The starting design is a 63-residue minibinder that lays two helices across the strands and adjoining loops of a putative collagen-binding domain-containing protein from Bacteroidota. All structures and outcomes here are computed and would need testing at the bench.

Target: MASHKWYEWHPNGDVILGAGQGESLKTAVTTKSGDMALVYFSDNSDGRVKNVLNKDAKAYWFYPRNGKKEEVPSFKENELKTLMPPLNWEDAILVLH

Starting binder: SSSSASAAEIRERAAEYLMGFANHIVAKIESDDDDDDDDDDDERFRKASRAFRKNIRAILKQR

Predicted starting complex, target first:
Amino acid sequence: MASHKWYEWHPNGDVILGAGQGESLKTAVTTKSGDMALVYFSDNSDGRVKNVLNKDAKAYWFYPRNGKKEEVPSFKENELKTLMPPLNWEDAILVLH
Amino acid sequence: SSSSASAAEIRERAAEYLMGFANHIVAKIESDDDDDDDDDDDERFRKASRAFRKNIRAILKQR
């Protein structure tokens, strides 16, 4: 059996601050190990994202529909940024790794 | 009973769906640039994506 890393994930609301007013839905999960975070944005409204991983993290947007990626400036440990997803996408997932 | 689920409960349910999609996302990212015949992996990703998006739309309709 090839060794594939299967991550265990859990919800983590500390990653997304001020999420979801009205029709917006934003939600976040992190790996149990603290290596990665995913933040779902249901629309184009901005969100305040905190790098709760115990490291500096690279970041990009991931398009759930097809896997397209767009780079985002990295997050320093504990950095808080306000981000808006790509305007042409139906939804988006911000990946920190 | 019928529910006015709180915003926090809705976010938690959406997080559960996101967790079910998460390892498909990682696999898609990690398979990047391998030009091997991965059409089945693409279809598994598309199915997982459709399921995730359908579940999210259902949550959004309940509000």
């Amino acid at each position: 059996m090839a060794s594939h890393k299967w991550y265990e994930w859990h919800p983590n609301g500390d990653v997304i601050l001020g999420a979801g007013q009205g029709e917006s839905l934003k939600t976040a999960v992190t790996t149990k190990s603290g290596d990665m975070a995913l933040v779902y944005f249901s629309d184009n409204s901005d969100g305040r994202v905190k790098n709760v991983l115990n490291k500096d993290a690279k970041a990009y947007w991931f398009y759930p529909r097809n896997g397209k990626k767009e780079e985002v400036p990295s997050f320093k440990e504990n950095e808080l940024k306000t981000l808006m997803p790509p305007l042409n996408w139906e939804d988006a997932i911000l990946v920190l790794h | 009973s019928s529910s006015s689920a709180s915003a926090a409960e809705i976010r938690e349910r959406a997080a559960e769906y996101l967790m079910g999609f998460a390892n498909h996302i990682v696999a898609k990212i990690e398979s990047d640039d391998d030009d091997d015949d991965d059409d089945d992996d693409d279809e598994r990703f598309r199915k997982a994506s459709r399921a995730f998006r359908k579940n999210i739309r259902a949550i959004l309709k309940q509000r």

The binder's first helix sets Leu18 against target Val29, Leu38 and Ile93, while its Ile25 and Ile29 meet target Phe62. The second helix covers target Tyr40 with its Phe52 and Ile56, and its Arg53 forms a salt bridge with target Glu90. Each variant is made from the best design so far, the baseline.

## Variant 1: N23G and R63Q

Carrying N23G and R63Q, the modelled complex appears about as stable as the baseline. Binder Asn23 hydrogen-bonds to target Trp9 and the Tyr7 backbone, and glycine gives this up. At the binder's tail, Gln63 keeps the backbone hydrogen bond to target Gly22 but releases Glu23. Binder Arg53 gains a salt bridge to target Asp91, which may compensate. Neither substitution is kept.

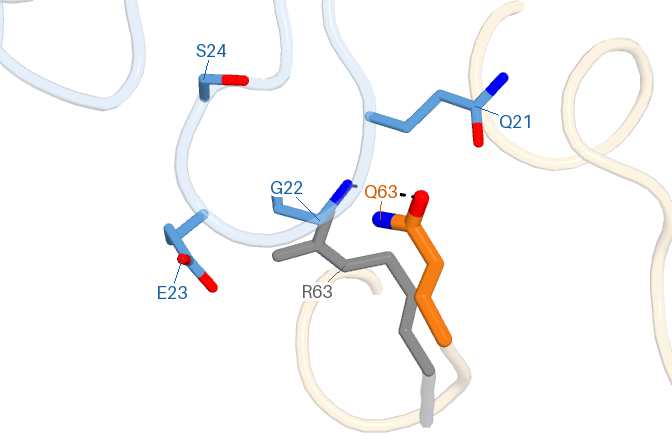
R63Q beside target Gly22 and Glu23, with the old side chain gray, the new one orange and target residues blue. The close-ups each come from a single predicted structure, whose polar contacts are dashed; the text follows the consensus of the predictions, so the two can differ.

## Variant 2: M19A and D41V

Against the target, the M19A and D41V variant is predicted to perform better than the baseline. In the first helix, Met19 spreads over target Trp9, His10, Pro11 and Val29; alanine touches only Trp9. Yet binder Ala15 now reaches target Thr27, and binder Asn23 rests against target Tyr7, so less bulk may let the helix settle. Binder position 41 has no lasting contact either way, though valine could help indirectly by thinning an acidic stretch. Both substitutions enter the baseline.

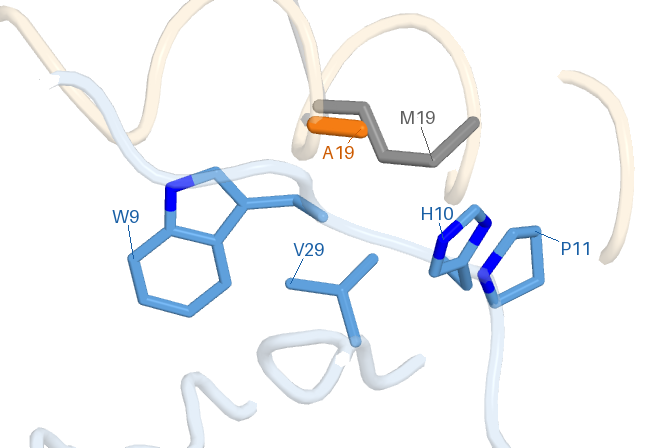
M19A with target Trp9, His10, Pro11 and Val29.

## Variant 3: F21M and L60H

If F21M and L60H are applied, binding is expected to go down. Binder Phe21 spans target Pro64 and Ile93, whereas methionine reaches only Pro64. Near the end of the second helix, Leu60 lies against target Leu25, which the more polar histidine merely grazes. Either loss of hydrophobic packing could be responsible, and the baseline stands.

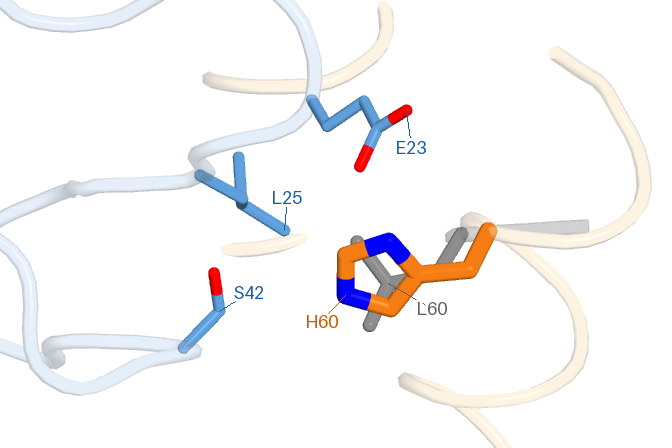
L60H with target Glu23, Leu25 and Ser42.

## Variant 4: A19P and R63Q

With A19P and R63Q, the computed complex appears less stable than the baseline. Binder Pro19 keeps target Trp9 and adds Val29, but proline lacks the amide hydrogen a helix needs. Distortion could explain why neighbouring binder Leu18 leaves target Leu38 and Ile93. The binder's tail also loses its hydrogen bond to target Glu23. The pair is dropped.

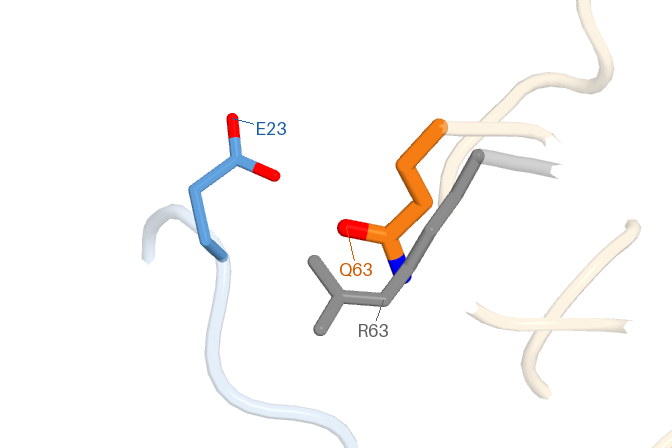
R63Q with target Glu23.

## Variant 5: D33N and A51E

The D33N and A51E variant is predicted to perform on par with the baseline. Neutralizing binder Asp33 removes its salt bridge to target Lys69, while binder position 51 stays clear of the target. That ion pair seems to contribute little, and the baseline is unchanged.

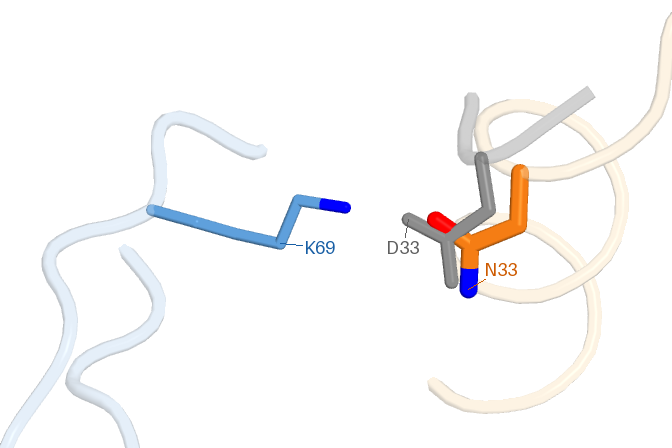
D33N with target Lys69.

## Variant 6: I59V and R63Q

If the binder takes I59V and R63Q, predicted binding stays about flat. Neither side chain at binder position 59 engages the target consistently. Binder Gln63 trades a backbone hydrogen bond with target Glu23 for one with Gly22, apparently an even exchange. Neither is carried forward.

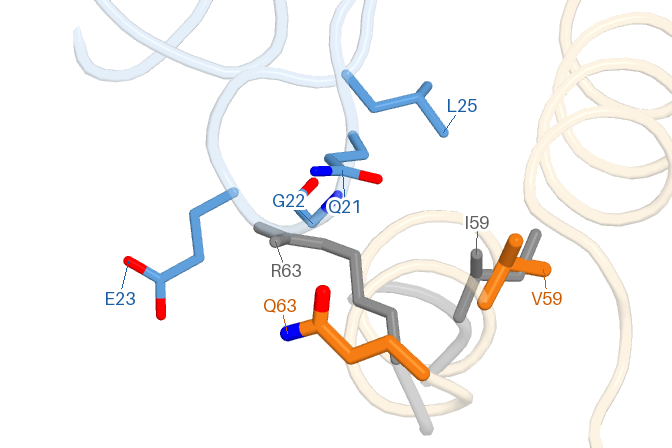
R63Q and I59V with target Gly22, Glu23 and Leu25.

## Variant 7: A15G and F52M

Carrying A15G and F52M, the modelled complex appears less stable than the baseline. Binder Ala15 nestles against target Pro11 and Thr27; glycine offers only a backbone hydrogen bond to Thr27 and favors helices less. Binder Met52 still meets target Tyr40, but without an aromatic ring. Either change could be the cost, and both are discarded.

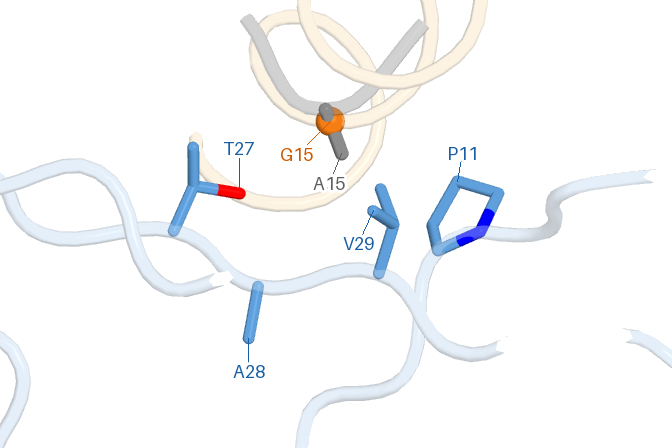
A15G with target Pro11, Thr27 and Val29.

## Variant 8: E16W and R44N

The E16W and R44N variant roughly matches the baseline in the predictions. Binder Trp16 settles onto target Pro11, which glutamate only brushes, and binder Asn44 loses arginine's glancing contact with the target's N terminus. The added aromatic surface brings no evident gain, so the baseline stays.

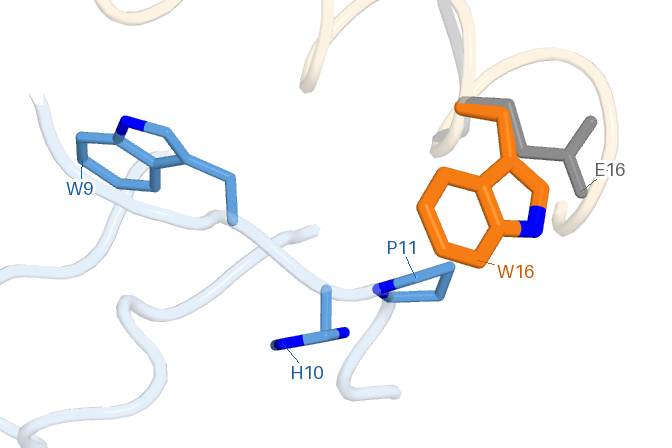
E16W with target Trp9, His10 and Pro11.

## Variant 9: A14E and F21Y

With A14E and F21Y applied, binding is predicted to fall. Binder Ala14 fits against target Leu25 and Thr27; glutamate keeps only Leu25, putting charge beside a nonpolar side chain. Binder Tyr21 scarcely reaches target Pro64 and Ile93, where phenylalanine sits closely. Added polarity may suit neither site, and neither substitution is retained.

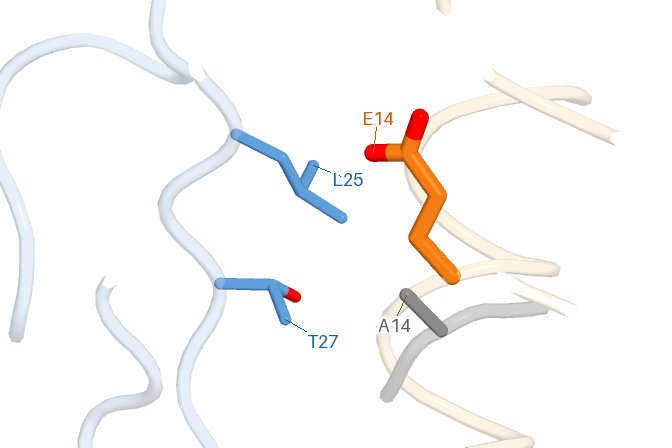
A14E with target Leu25 and Thr27.

## Variant 10: V26A and S49P

Carrying V26A and S49P, the computed complex appears far less stable than the baseline. Shortening binder Val26 exchanges contact with target Met36 for Tyr7. Binder Pro49 touches target Pro64 and Arg65 but loses serine's hydrogen bond to the Pro64 backbone. Proline straining the second helix is a plausible cause, although the smaller side chain at 26 may contribute. Both are dropped.

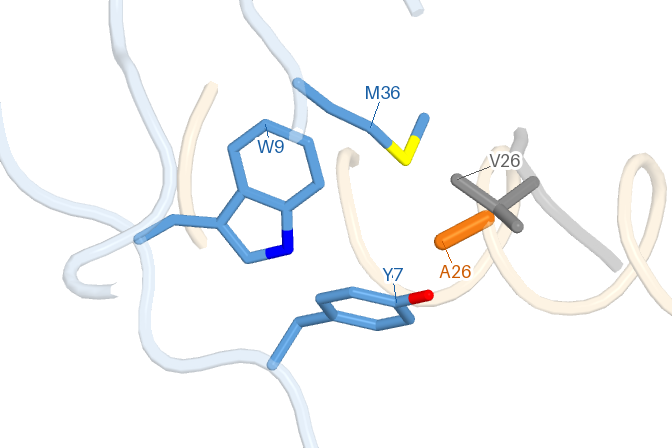
V26A with target Tyr7, Trp9 and Met36.

## Variant 11: A22I and K28Y

The A22I and K28Y variant is predicted to perform far worse than the baseline. Binder Ile22 extends beyond alanine's partner, target Trp9, to Val29 and Leu38. Binder Tyr28 keeps target Phe62 and adds Gly67. Meanwhile, binder Ala15 leaves target Thr27, and binder Asn23 loses its packing against target Tyr7 and its hydrogen bond to Trp9. The extra bulk may wedge the first helix out of position. The baseline holds.

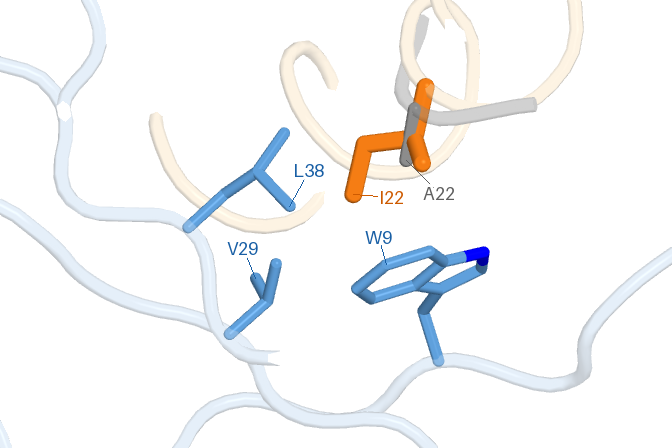
A22I with target Trp9, Val29 and Leu38.

## Variant 12: A15M and F21M

If A15M and F21M are introduced, expected binding goes down. Binder Met15 retains target Pro11 and Thr27, but the backbone hydrogen bond from binder Arg11 to target Thr27 disappears, perhaps through crowding. Binder Met21 loses target Ile93 and only skims Pro64. Since F21M also features in an earlier setback, the larger residue at 15 cannot be singled out. Neither is kept.

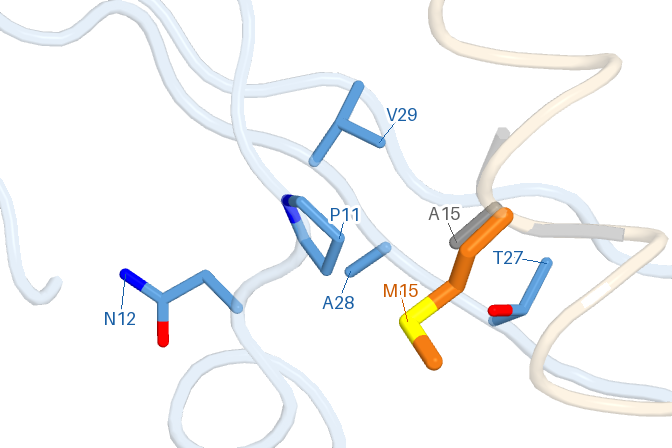
A15M with target Pro11, Thr27 and Val29.

## Variant 13: N23T and R63I

With N23T and R63I, the modelled complex appears about as stable as the baseline. Binder Thr23 forfeits the hydrogen bonds to target Tyr7 and Trp9, and binder Ile63 loses the one to target Glu23. The contacts do not explain this tolerance, though such bonds may do little more than replace bonds to water. The baseline remains.

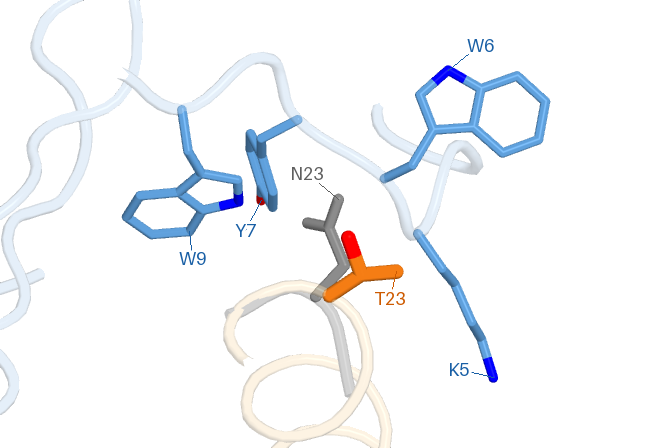
N23T with target Trp6, Tyr7 and Trp9.

## Variant 14: S49R and R63Q

Against the target, the S49R and R63Q variant is predicted to outperform the baseline. Binder Arg49 gives up serine's hydrogen bond, lies along target Pro64 and Arg65, and forms a salt bridge with Glu90. Binder Gln63 bonds to the backbone of target Gly22 in place of Glu23. Elsewhere, binder Leu18 exchanges target Ile93 for Thr27 and Tyr40, and binder Phe21 leaves target Pro64.

No earlier variant containing R63Q improves, which points toward the new salt bridge, although S49R is never tested alone. Both substitutions join the baseline.

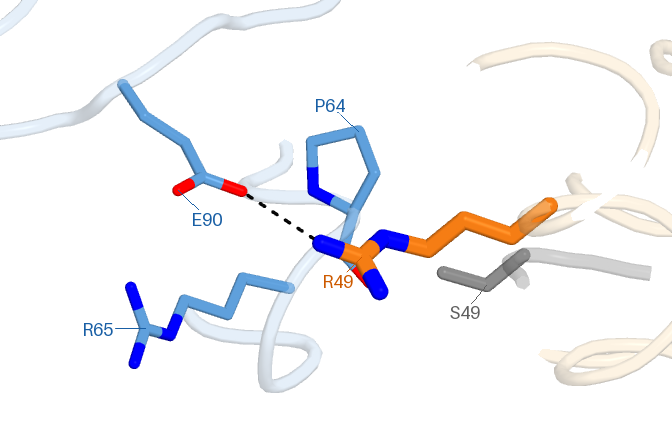
S49R with target Pro64, Arg65 and Glu90.

## Variant 15: I10V and K61R

If I10V and K61R are applied, computed binding stays about level. Binder position 10 only grazes target Leu25 with either side chain, and binder position 61 has no persistent partner. Binder Arg11 slips off target Ala19 without apparent cost. These conservative substitutions are not adopted.

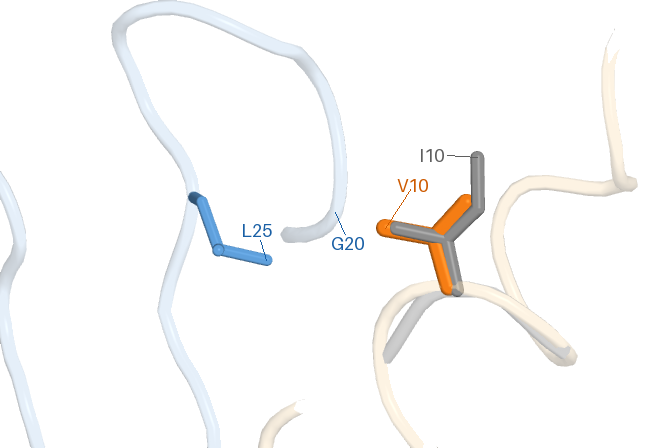
I10V with target Gly20 and Leu25.

## Variant 16: D36I and D42E

Carrying D36I and D42E, the predicted complex appears about as stable as the baseline. Binder position 36 lies in the connecting loop and 42 in the second helix. Neither holds a target contact before or after, consistent with the unchanged result, and neither substitution is kept.

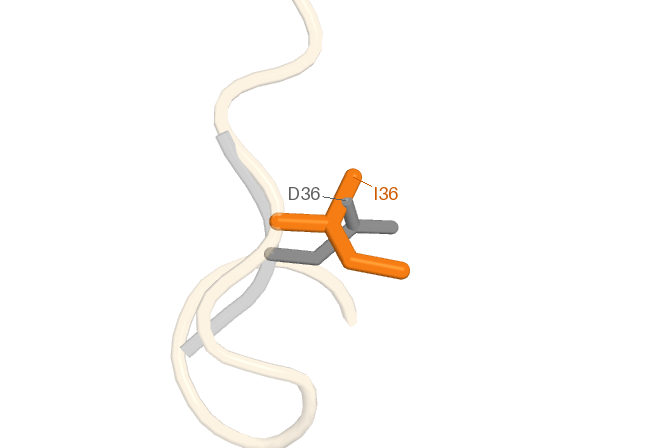
D36I, with no target residue near enough to draw.

## The resulting design

The best design overall is variant 14, which carries M19A, D41V, S49R and R63Q. It is predicted to improve on the start, and its interface is modelled with confidence.

Final binder: SSSSASAAEIRERAAEYLAGFANHIVAKIESDDDDDDDDDVDERFRKARRAFRKNIRAILKQQ

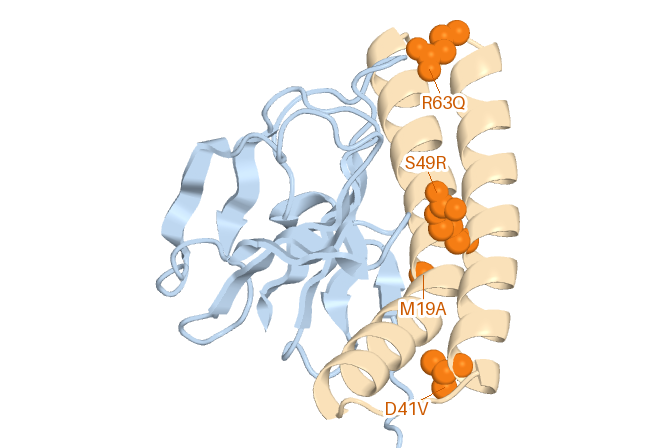
The final complex, with the target pale blue, the binder pale orange and side chains that differ from the start as orange spheres.

## What this target wants

The predictions favor a first helix with small side chains where it approaches target Trp9, Pro11, Leu25 and Thr27: alanine at binder positions 14, 15, 19 and 22. Larger hydrophobic residues supply the surrounding packing. Binder Leu18 covers target Val29 and Leu38; binder Ile25, Ile29 and Phe45 gather around target Phe62; and binder Phe52, Ile56 and Leu60 cover the patch formed by target Tyr40 and Leu25. Binder Phe21 seems worth keeping, since every variant replacing it fares worse, although the final contacts do not show why.

On the second helix, the models favor arginines at 49 and 53, facing the target's acidic Glu90 and Asp91. Polar contacts from binder positions 23, 33 and 63 appear more negotiable.

The predictions argue against proline within either helix, glycine or extra bulk at the close-fitting alanines, and charged or polar groups against target Leu25. Because the substitutions come in pairs, each of these preferences remains an inference.